# Replacements in a minibinder against an ABC-type transport auxiliary lipoprotein domain

The target was an ABC-type transport auxiliary lipoprotein component domain-containing protein from Syntrophorhabdus.

Target sequence: MACSFPSRILLFCLAAATFFLNGCGGNSSGARFYTLTSLGFPEGAGQAAADDQTVIVRIGPVQIPDYLDRPQIVTRTAANELSLGDFDLWGGSLGTDVERVLVENLSVLLAKDRISVAGWKSRYSTMGSVPVWLDRLDVVPGDKIILKARWGIIGNDGRALEPPRDVTLSRPVNGSGYGDVVAAMSDALVSLSRDIAAGIKATVTKRDAGRESRVAPGNG

Starting minibinder: GRSRAYTKRLVLEVLEEFIREREERGELDEAYRRLLRVRDAVRAMSGSDEPFSEDPAKELMDLFFEARLSPDDFWAILEAAWERARRR

The two are predicted to dock like this:
């Protein structure tokens, strides 16, 4: 019953553990971790729509350029030169974060149109999918951001519902810190989201108009 | 249409046509090698005359993105597959 071996061994192990925790008191005190910022969430966007006419669109797949696919935040310093943030890192993968903010942005932008948005891994039955290619997301700190992307809409039967669209945009970057860089990337992705939202709305409108023209005459 | 009629055989026929066209033009670049990787991935799937899965279009898009097909190749191949599936 009484285990009289060795309080000393237990105390030694606890002291050793404490020593390791204290001895490695240096953190990566310069490292900062960043995530992209979205438009947030619309009220009620997360609830399953009880509405039998809600259209669901899947966002993805999303591909980012190879040169951005790394833990460090990347900036462009010249036409042929990139700078990596040795102490300024993405909190996760940039590709996953881009998909997240596109889903969140589109959920906000489409809420009033009775269009629900789902991530690429979702198993919802959908009207279709929105593949997105980011070709460039070049930030020159204190100067500008250039975004180049292509996207389209593919029906659940594999048919192209919207031909591919090329997007090129440039925005000023106010400030030269990594917080300003990430804010500029986030803002550019909001602008891309608005372009995608417009295309989704147009596609849904064409589908609904084709159905309603046979049921009810317009204001004619 | 036949939204889920993509079969392994149908997709391979389309991919082989795109591969053959590049070979005939002598375009044996990285885009060509990406097509070969997609073809090999499709060949590795089970079944020949069955749909890949419950959602073949989504699974095919996953393969295309994993191989990093250009948007132009992505759209051209999807359009060709859809047209062939529609005609049977």
């Amino acid at each position: 019953m009484a285990c009289s071996f060795p309080s000393r061994i237990l105390l030694f192990c606890l002291a050793a553990a404490t020593f390791f925790l204290n001895g490695c008191g240096g953190n990566s005190s310069g490292a900062r971790f960043y995530t992209l910022t979205s438009l947030g969430f619309p009220e009620g966007a997360g609830q399953a729509a009880a509405d039998d006419q809600t259209v669901i669109v899947r966002i993805g797949p999303v591909q980012i350029p190879d040169y951005l696919d790394r833990p460090q935040i990347v900036t462009r310093t010249a036409a042929n030169e990139l700078s990596l943030g040795d102490f300024d890192l993405w909190g996760g993968s940039l590709g996953t974060d881009v998909e997240r903010v596109l889903v969140e942005n589109l959920s906000v932008l489409l809420a009033k149109d009775r269009i629900s948005v789902a991530g690429w891994k979702s198993r919802y039955s959908t009207m279709g999918s929105v593949p997105v290619w980011l070709d460039r997301l070049d930030v020159v700190p204190g100067d500008k951001i250039i975004l180049k992307a292509r996207w389209g809409i593919i029906g659940n039967d594999g048919r192209a519902l919207e031909p591919p669209r090329d997007v090129t945009l440039s925005r000023p970057v106010n400030g030269s810190g990594y917080g300003d860089v990430v804010a500029a990337m986030s803002d550019a992705l909001v602008s891309l989201s608005r372009d995608i939202a417009a295309g989704i709305k147009a596609t849904v409108t064409k589908r609904d108009a084709g159905r309603e023209s046979r049921v009810a005459p317009g204001n004619g | 249409g036949r939204s889920r009629a993509y079969t392994k055989r149908l997709v391979l026929e389309v991919l082989e046509e795109f591969i053959r066209e590049r070979e005939e033009r002598g375009e044996l670049d990285e885009a060509y090698r990406r097509l070969l990787r997609v073809r090999d991935a499709v060949r590795a799937m089970s079944g020949s005359d069955e749909p890949f899965s419950e959602d073949p279009a989504k699974e095919l898009m996953d393969l295309f993105f994993e191989a990093r097909l250009s948007p132009d190749d992505f759209w051209a191949i999807l359009e060709a597959a859809w047209e062939r599936a529609r005609r049977r």

All structures and binding effects described here were computed, and none was measured in a laboratory.

## D62F + D72E + W75N

In the starting design, the first reference, binder Asp62 hydrogen-bonded to target Trp120, and binder Asp72 formed a salt bridge with target Arg150. Trp75, in the binder's fourth helix, lay across the target's Trp133, Gly152, Ile154, Ala160 and Pro164. The mutant was a far poorer predicted binder.

Glu72 preserved the salt bridge, but Phe62 only grazed Trp120 and Asn75 reached just Pro164. A small polar side chain probably could not cover this hydrophobic patch, although the lost hydrogen bond may also have mattered.

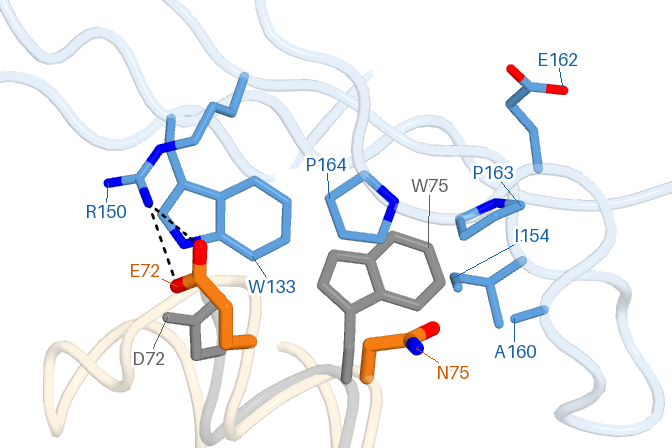
Binder replacements W75N and D72E near target Trp133, Arg150, Ile154 and Pro164, with old side chains gray, new ones orange and target residues blue. Each close-up shows one of several predicted models, with close polar atoms joined by dashes; some don't hold up in repeat predictions, and the text doesn't count them.

## W75F

This replacement put a smaller aromatic ring on the patch covered by binder Trp75. Predicted binding was essentially unchanged. Phe75 touched the same target residues, suggesting that a phenyl ring supplied enough nonpolar surface. The starting design remained the reference.

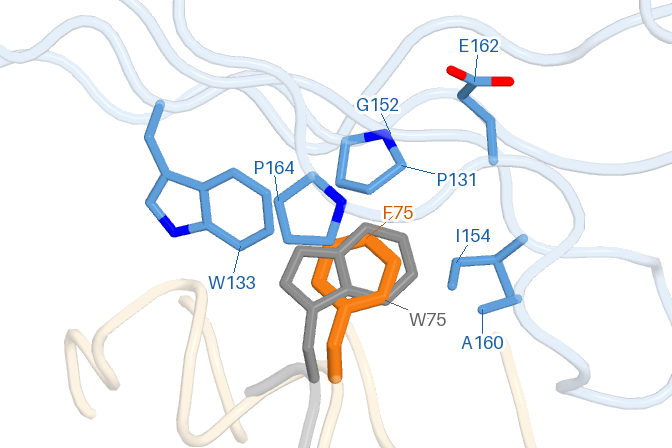
Binder W75F with target Trp133, Gly152, Ile154, Ala160 and Pro164.

## A57V

Ala57, in the binder's third helix, made only glancing contact with Asn156 and Gly158 in a target loop. Valine here was predicted to improve binding, and the mutant became the reference.

Val57 rested against target Asp157 and Gly158, so its extra methyl groups probably filled space that alanine had left open. Binder Tyr6 also gained packing and a backbone hydrogen bond with Asp157, and binder Met61 reached target Ser129.

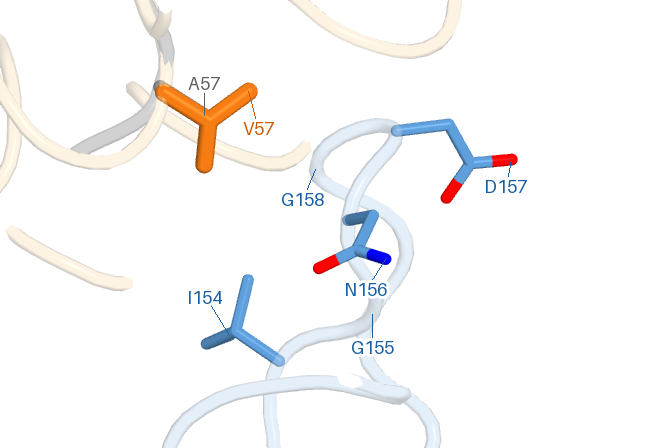
Binder A57V beside the target loop from Ile154 to Gly158.

## F65Y

Phe65, also in the binder's third helix, sat against the target's Pro61, Val62, Gln63, Pro131, Val132 and Trp133. Adding a hydroxyl made no clear difference to predicted binding, and the reference stood.

Tyr65 retained only Pro61 and Gln63, while binder Met61 lost some packing too. The contacts did not explain why these losses were tolerated.

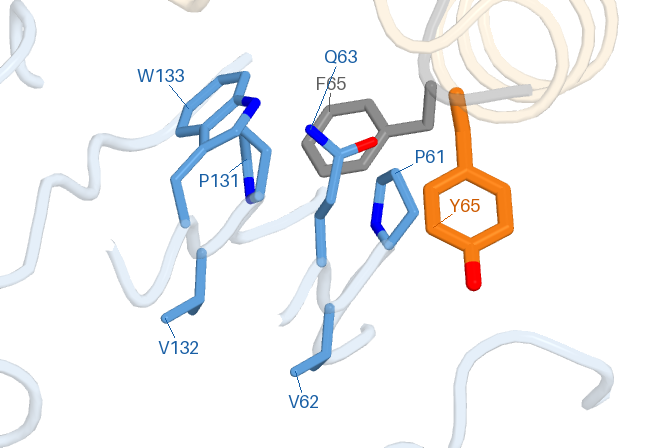
Binder F65Y with target Pro61, Val62, Gln63, Pro131, Val132 and Trp133.

## P71T

Pro71, in the binder's fourth helix, leaned on the target strand residues Trp133 and Arg150. The threonine mutant was a comparable predicted binder and was not kept.

Thr71 held both contacts and added a hydrogen bond to Arg150, while binder Asp72 lost its salt bridge to that arginine. One polar interaction may simply have substituted for another.

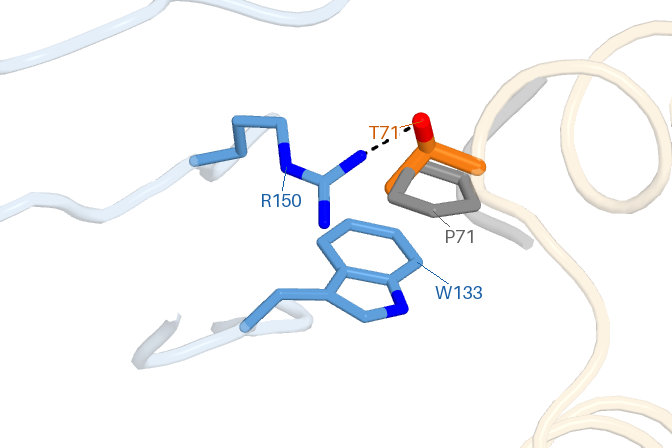
Binder P71T next to target Trp133 and Arg150.

## Y6W

Tyr6, in a loop near the binder's N-terminus, touched target Asp157 and hydrogen-bonded to its backbone. With tryptophan there, predicted binding stayed level, so tyrosine was retained.

Trp6 made the same interactions and also reached target Gly158, but binder Val57 lost contact with Asp157. The larger ring seemed to redistribute packing around this loop without a net gain.

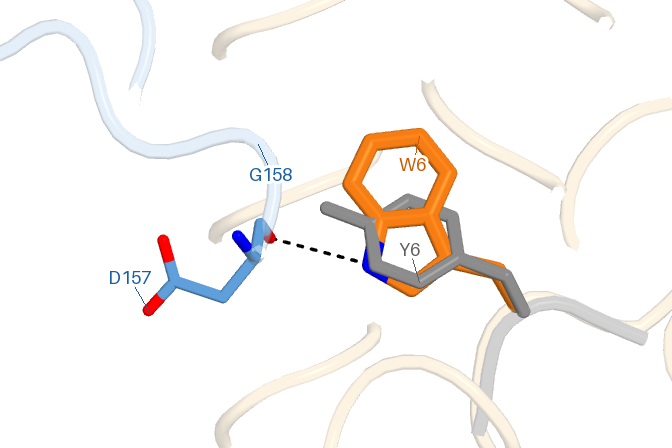
Binder Y6W with target Asp157 and Gly158.

## D55M + K58R + F65K

All three positions lay in the binder's third helix. Asp55 formed a salt bridge with target Arg58, while Lys58 lay against that arginine and target Trp120, hydrogen-bonding to the latter's backbone. Phe65 covered the surface around target Pro61 and Trp133. Together the replacements were predicted to impair binding, and they were dropped.

Met55 made no lasting contact, although binder Glu54 took over the salt bridge. The binder's new Arg58 kept the lysine's interactions but put positive charge close to the target's Arg58. Lys65 touched target Pro61 and hydrogen-bonded to the Val62 backbone, leaving Pro131 and Trp133. Charge repulsion and a charged group on a largely nonpolar surface were both plausible causes.

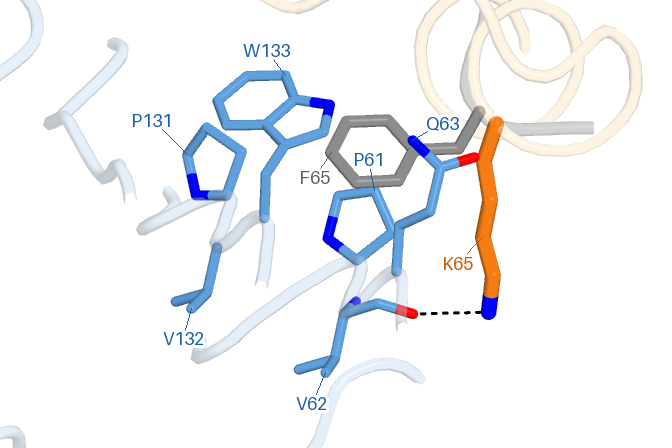
Binder F65K with target Pro61, Val62, Gln63, Pro131, Val132 and Trp133.

## R2Q

Arg2, in the binder's N-terminal loop, only brushed target Asp157. Replacing it with neutral glutamine had no evident effect on predicted binding, and the reference was unchanged. Gln2 settled against Asp157, but a contact from a probably flexible terminus may have been worth little.

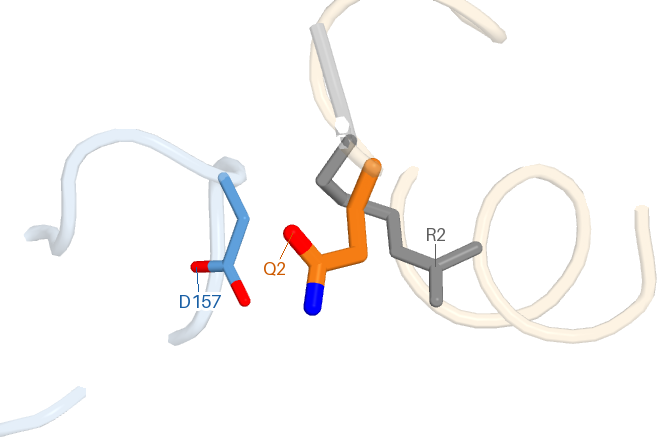
Binder R2Q near target Asp157.

## R2K

Lysine preserved the positive charge of binder Arg2 at the same marginal contact with target Asp157. This mutant was neither a better nor a poorer predicted binder, and Arg2 stayed. Lys2 touched the aspartate without forming a salt bridge, suggesting that charge mattered little here.

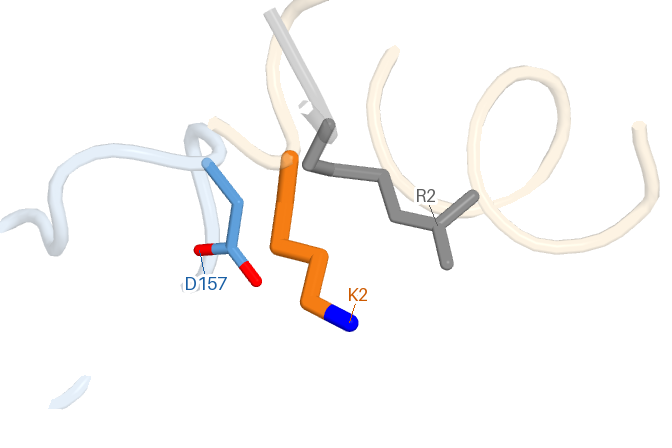
Binder R2K near target Asp157.

## V57I

Binder Val57 rested on target Asp157 and Gly158, and isoleucine lengthened it by one carbon. Predicted binding held steady, so valine remained. Ile57 met the same residues, while binder Tyr6 lost its packing on Asp157. Valine apparently already filled the useful space.

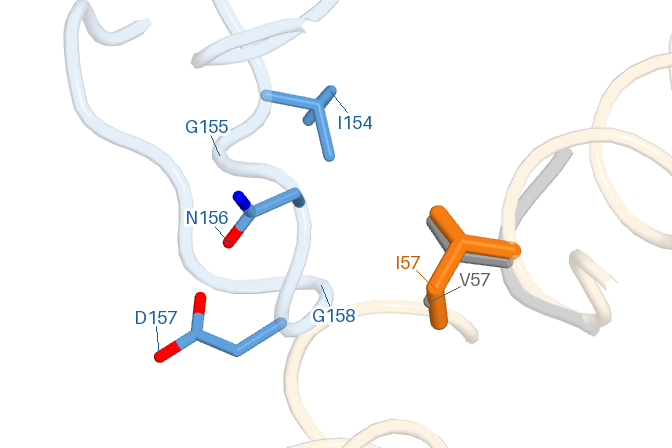
Binder V57I beside the target loop from Ile154 to Gly158.

## P71K + F74V + L78I

In the binder's fourth helix, Pro71 touched target Trp133 and Arg150, Phe74 spanned target Pro131, Trp133 and Ile154, and Leu78 met Ile154. This combination was predicted to impair binding severely and was discarded.

Lys71 left Arg150 and formed a salt bridge with target Asp135, and Ile78 still touched Ile154. Val74 reached only Trp133. Losing the ring from this hydrophobic surface was a likely cause, though two β-branched residues could also have strained the helix. No replacement was tested separately.

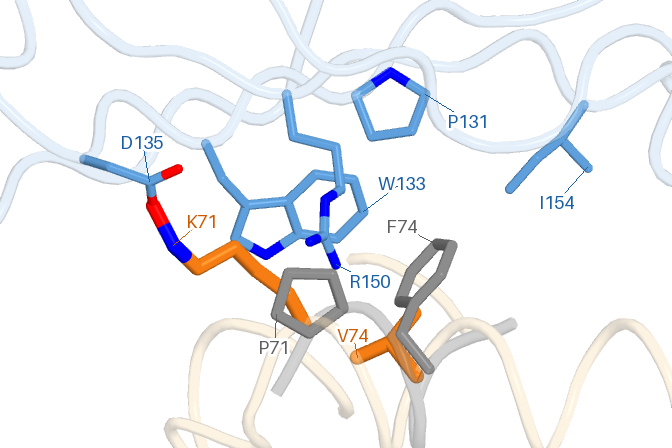
Binder P71K and F74V with target Pro131, Trp133, Asp135, Arg150 and Ile154.

## K58H + M61I + F65M

Binder Lys58 contacted target Arg58 and Trp120. Binder Met61 lay among the target's Pro61, Trp120, Ser129, Pro131 and Ile154, and binder Phe65 extended from Pro61 to Trp133. The mutant matched the reference in predicted binding and did not displace it.

His58 reproduced the lysine's interactions. Ile61 kept Pro61, Trp120 and Ile154, and Met65 kept Pro61 and Trp133. Both covered less of the target, but staying hydrophobic may have been enough.

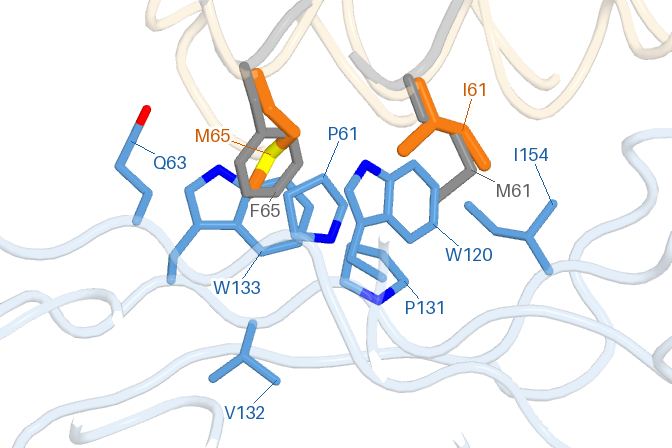
Binder F65M and M61I with target Pro61, Trp120, Pro131, Trp133 and Ile154.

## V57A + M61Q + W75F

Binder Val57 sat on target Asp157 and Gly158, Met61 on the surface around target Trp120 and Pro131, and Trp75 on the patch from target Trp133 to Pro164. The resulting mutant was a poorer predicted binder, and the reference stood.

Ala57 hardly reached the loop. Gln61 hydrogen-bonded to target Ser129 but lost Pro61 and Pro131, while Phe75 still covered its patch. Since W75F alone had been neutral and A57V favorable, the return to alanine probably contributed, perhaps along with the polarity of Gln61.

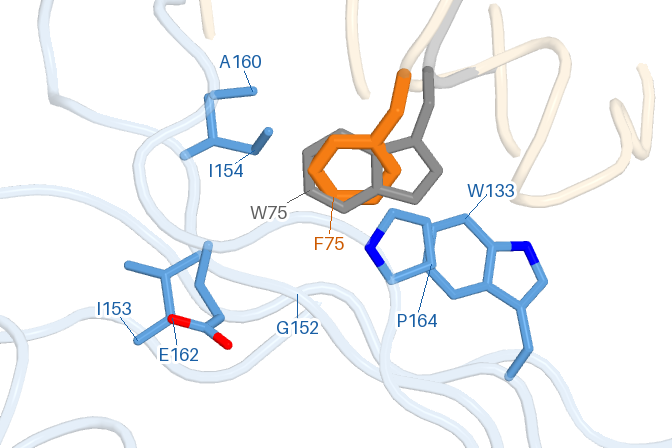
Binder W75F with target Trp133, Gly152, Ile154, Ala160 and Pro164.

## Y6L + K58M + R86E

Binder Tyr6 hydrogen-bonded to the backbone of target Asp157, and binder Lys58 to that of target Trp120, beside target Arg58. Arg86, late in the binder's fourth helix, had no stable partner on the target. These replacements were predicted to improve binding, and all three entered the new reference.

Leu6 only skimmed the target loop. Met58 gave up the hydrogen bond but kept its packing, now without a positive charge beside target Arg58. Glu86 formed a salt bridge with target Arg159. Binder Glu54 also replaced Asp55 as the partner of target Arg58 and hydrogen-bonded to target Thr126. Better charge complementarity was a likely explanation, though no single replacement could be credited.

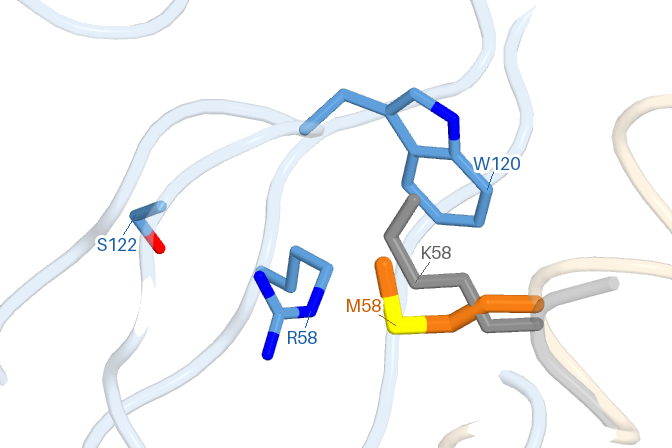
Binder K58M with target Arg58, Trp120 and Ser122.

## M58I

Binder Met58 lay against target Arg58 and Trp120. Exchanging it for branched isoleucine left predicted binding about the same, and methionine was retained. Ile58 touched both residues, and binder Glu54 gained a hydrogen bond to target Ser125. Either nonpolar shape appeared to fit.

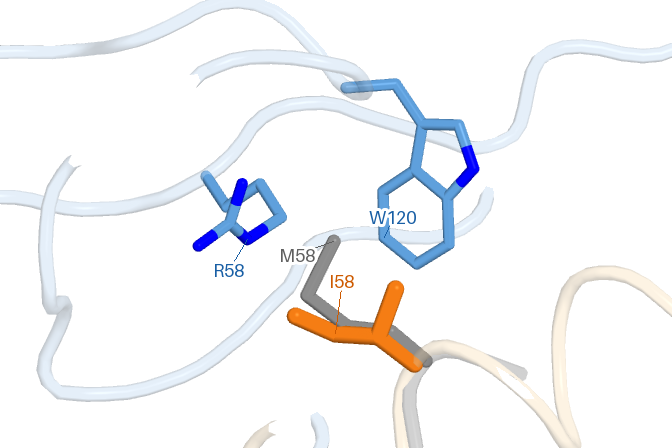
Binder M58I with target Arg58 and Trp120.

## The final design

The best design overall carried Y6L + A57V + K58M + R86E. It was a better predicted binder than the starting design, and its interface was modelled with confidence.

Final sequence: GRSRALTKRLVLEVLEEFIREREERGELDEAYRRLLRVRDAVRAMSGSDEPFSEDPVMELMDLFFEARLSPDDFWAILEAAWERAERR

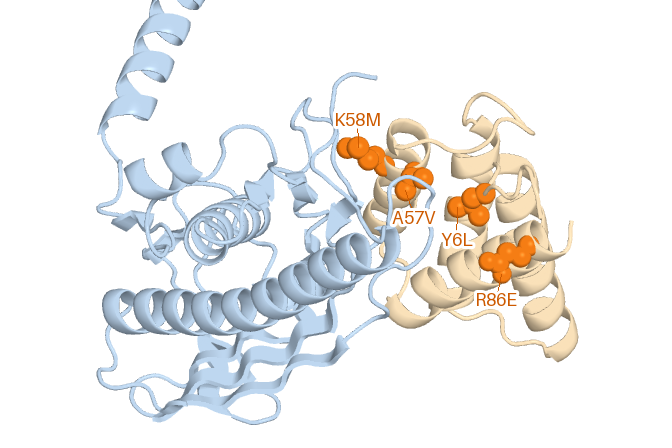
The final complex, with the target pale blue, the binder pale orange and side chains that differ from the start as orange spheres.

## What the target wants from a binder

The predictions favored hydrophobic coverage of the target's Pro61, Trp120, Pro131, Trp133 and Ile154 by binder positions 61, 65, 74 and 75. Position 75 accepted tryptophan or phenylalanine, and position 74 is best left as phenylalanine. Met61 and Phe65 had more latitude: Tyr65 was tolerated, as were Ile61 and Met65 in combination. At position 57, valine or isoleucine suited the target's Asp157–Gly158 loop, which binder Trp82 also contacted.

Around this center, the favored design set acidic side chains against target arginines: Glu54 with Arg58, Asp72 with Arg150 and Glu86 with Arg159. It placed an uncharged residue, methionine or equally isoleucine, at binder position 58. Binder Asp62 hydrogen-bonded to target Trp120, and binder Arg68 paired with target Asp66, although neither was tested alone. Extra contact from binder positions 2 and 6 brought no predicted gain.

The predictions argued against alanine at binder position 57. They also suggested avoiding Gln61, Lys65, Val74, Asn75, Phe62 and an arginine facing target Arg58, with the caveat that each appeared only alongside other replacements. New salt bridges or hydrogen bonds did not rescue the mutants that put small or polar side chains on the hydrophobic center.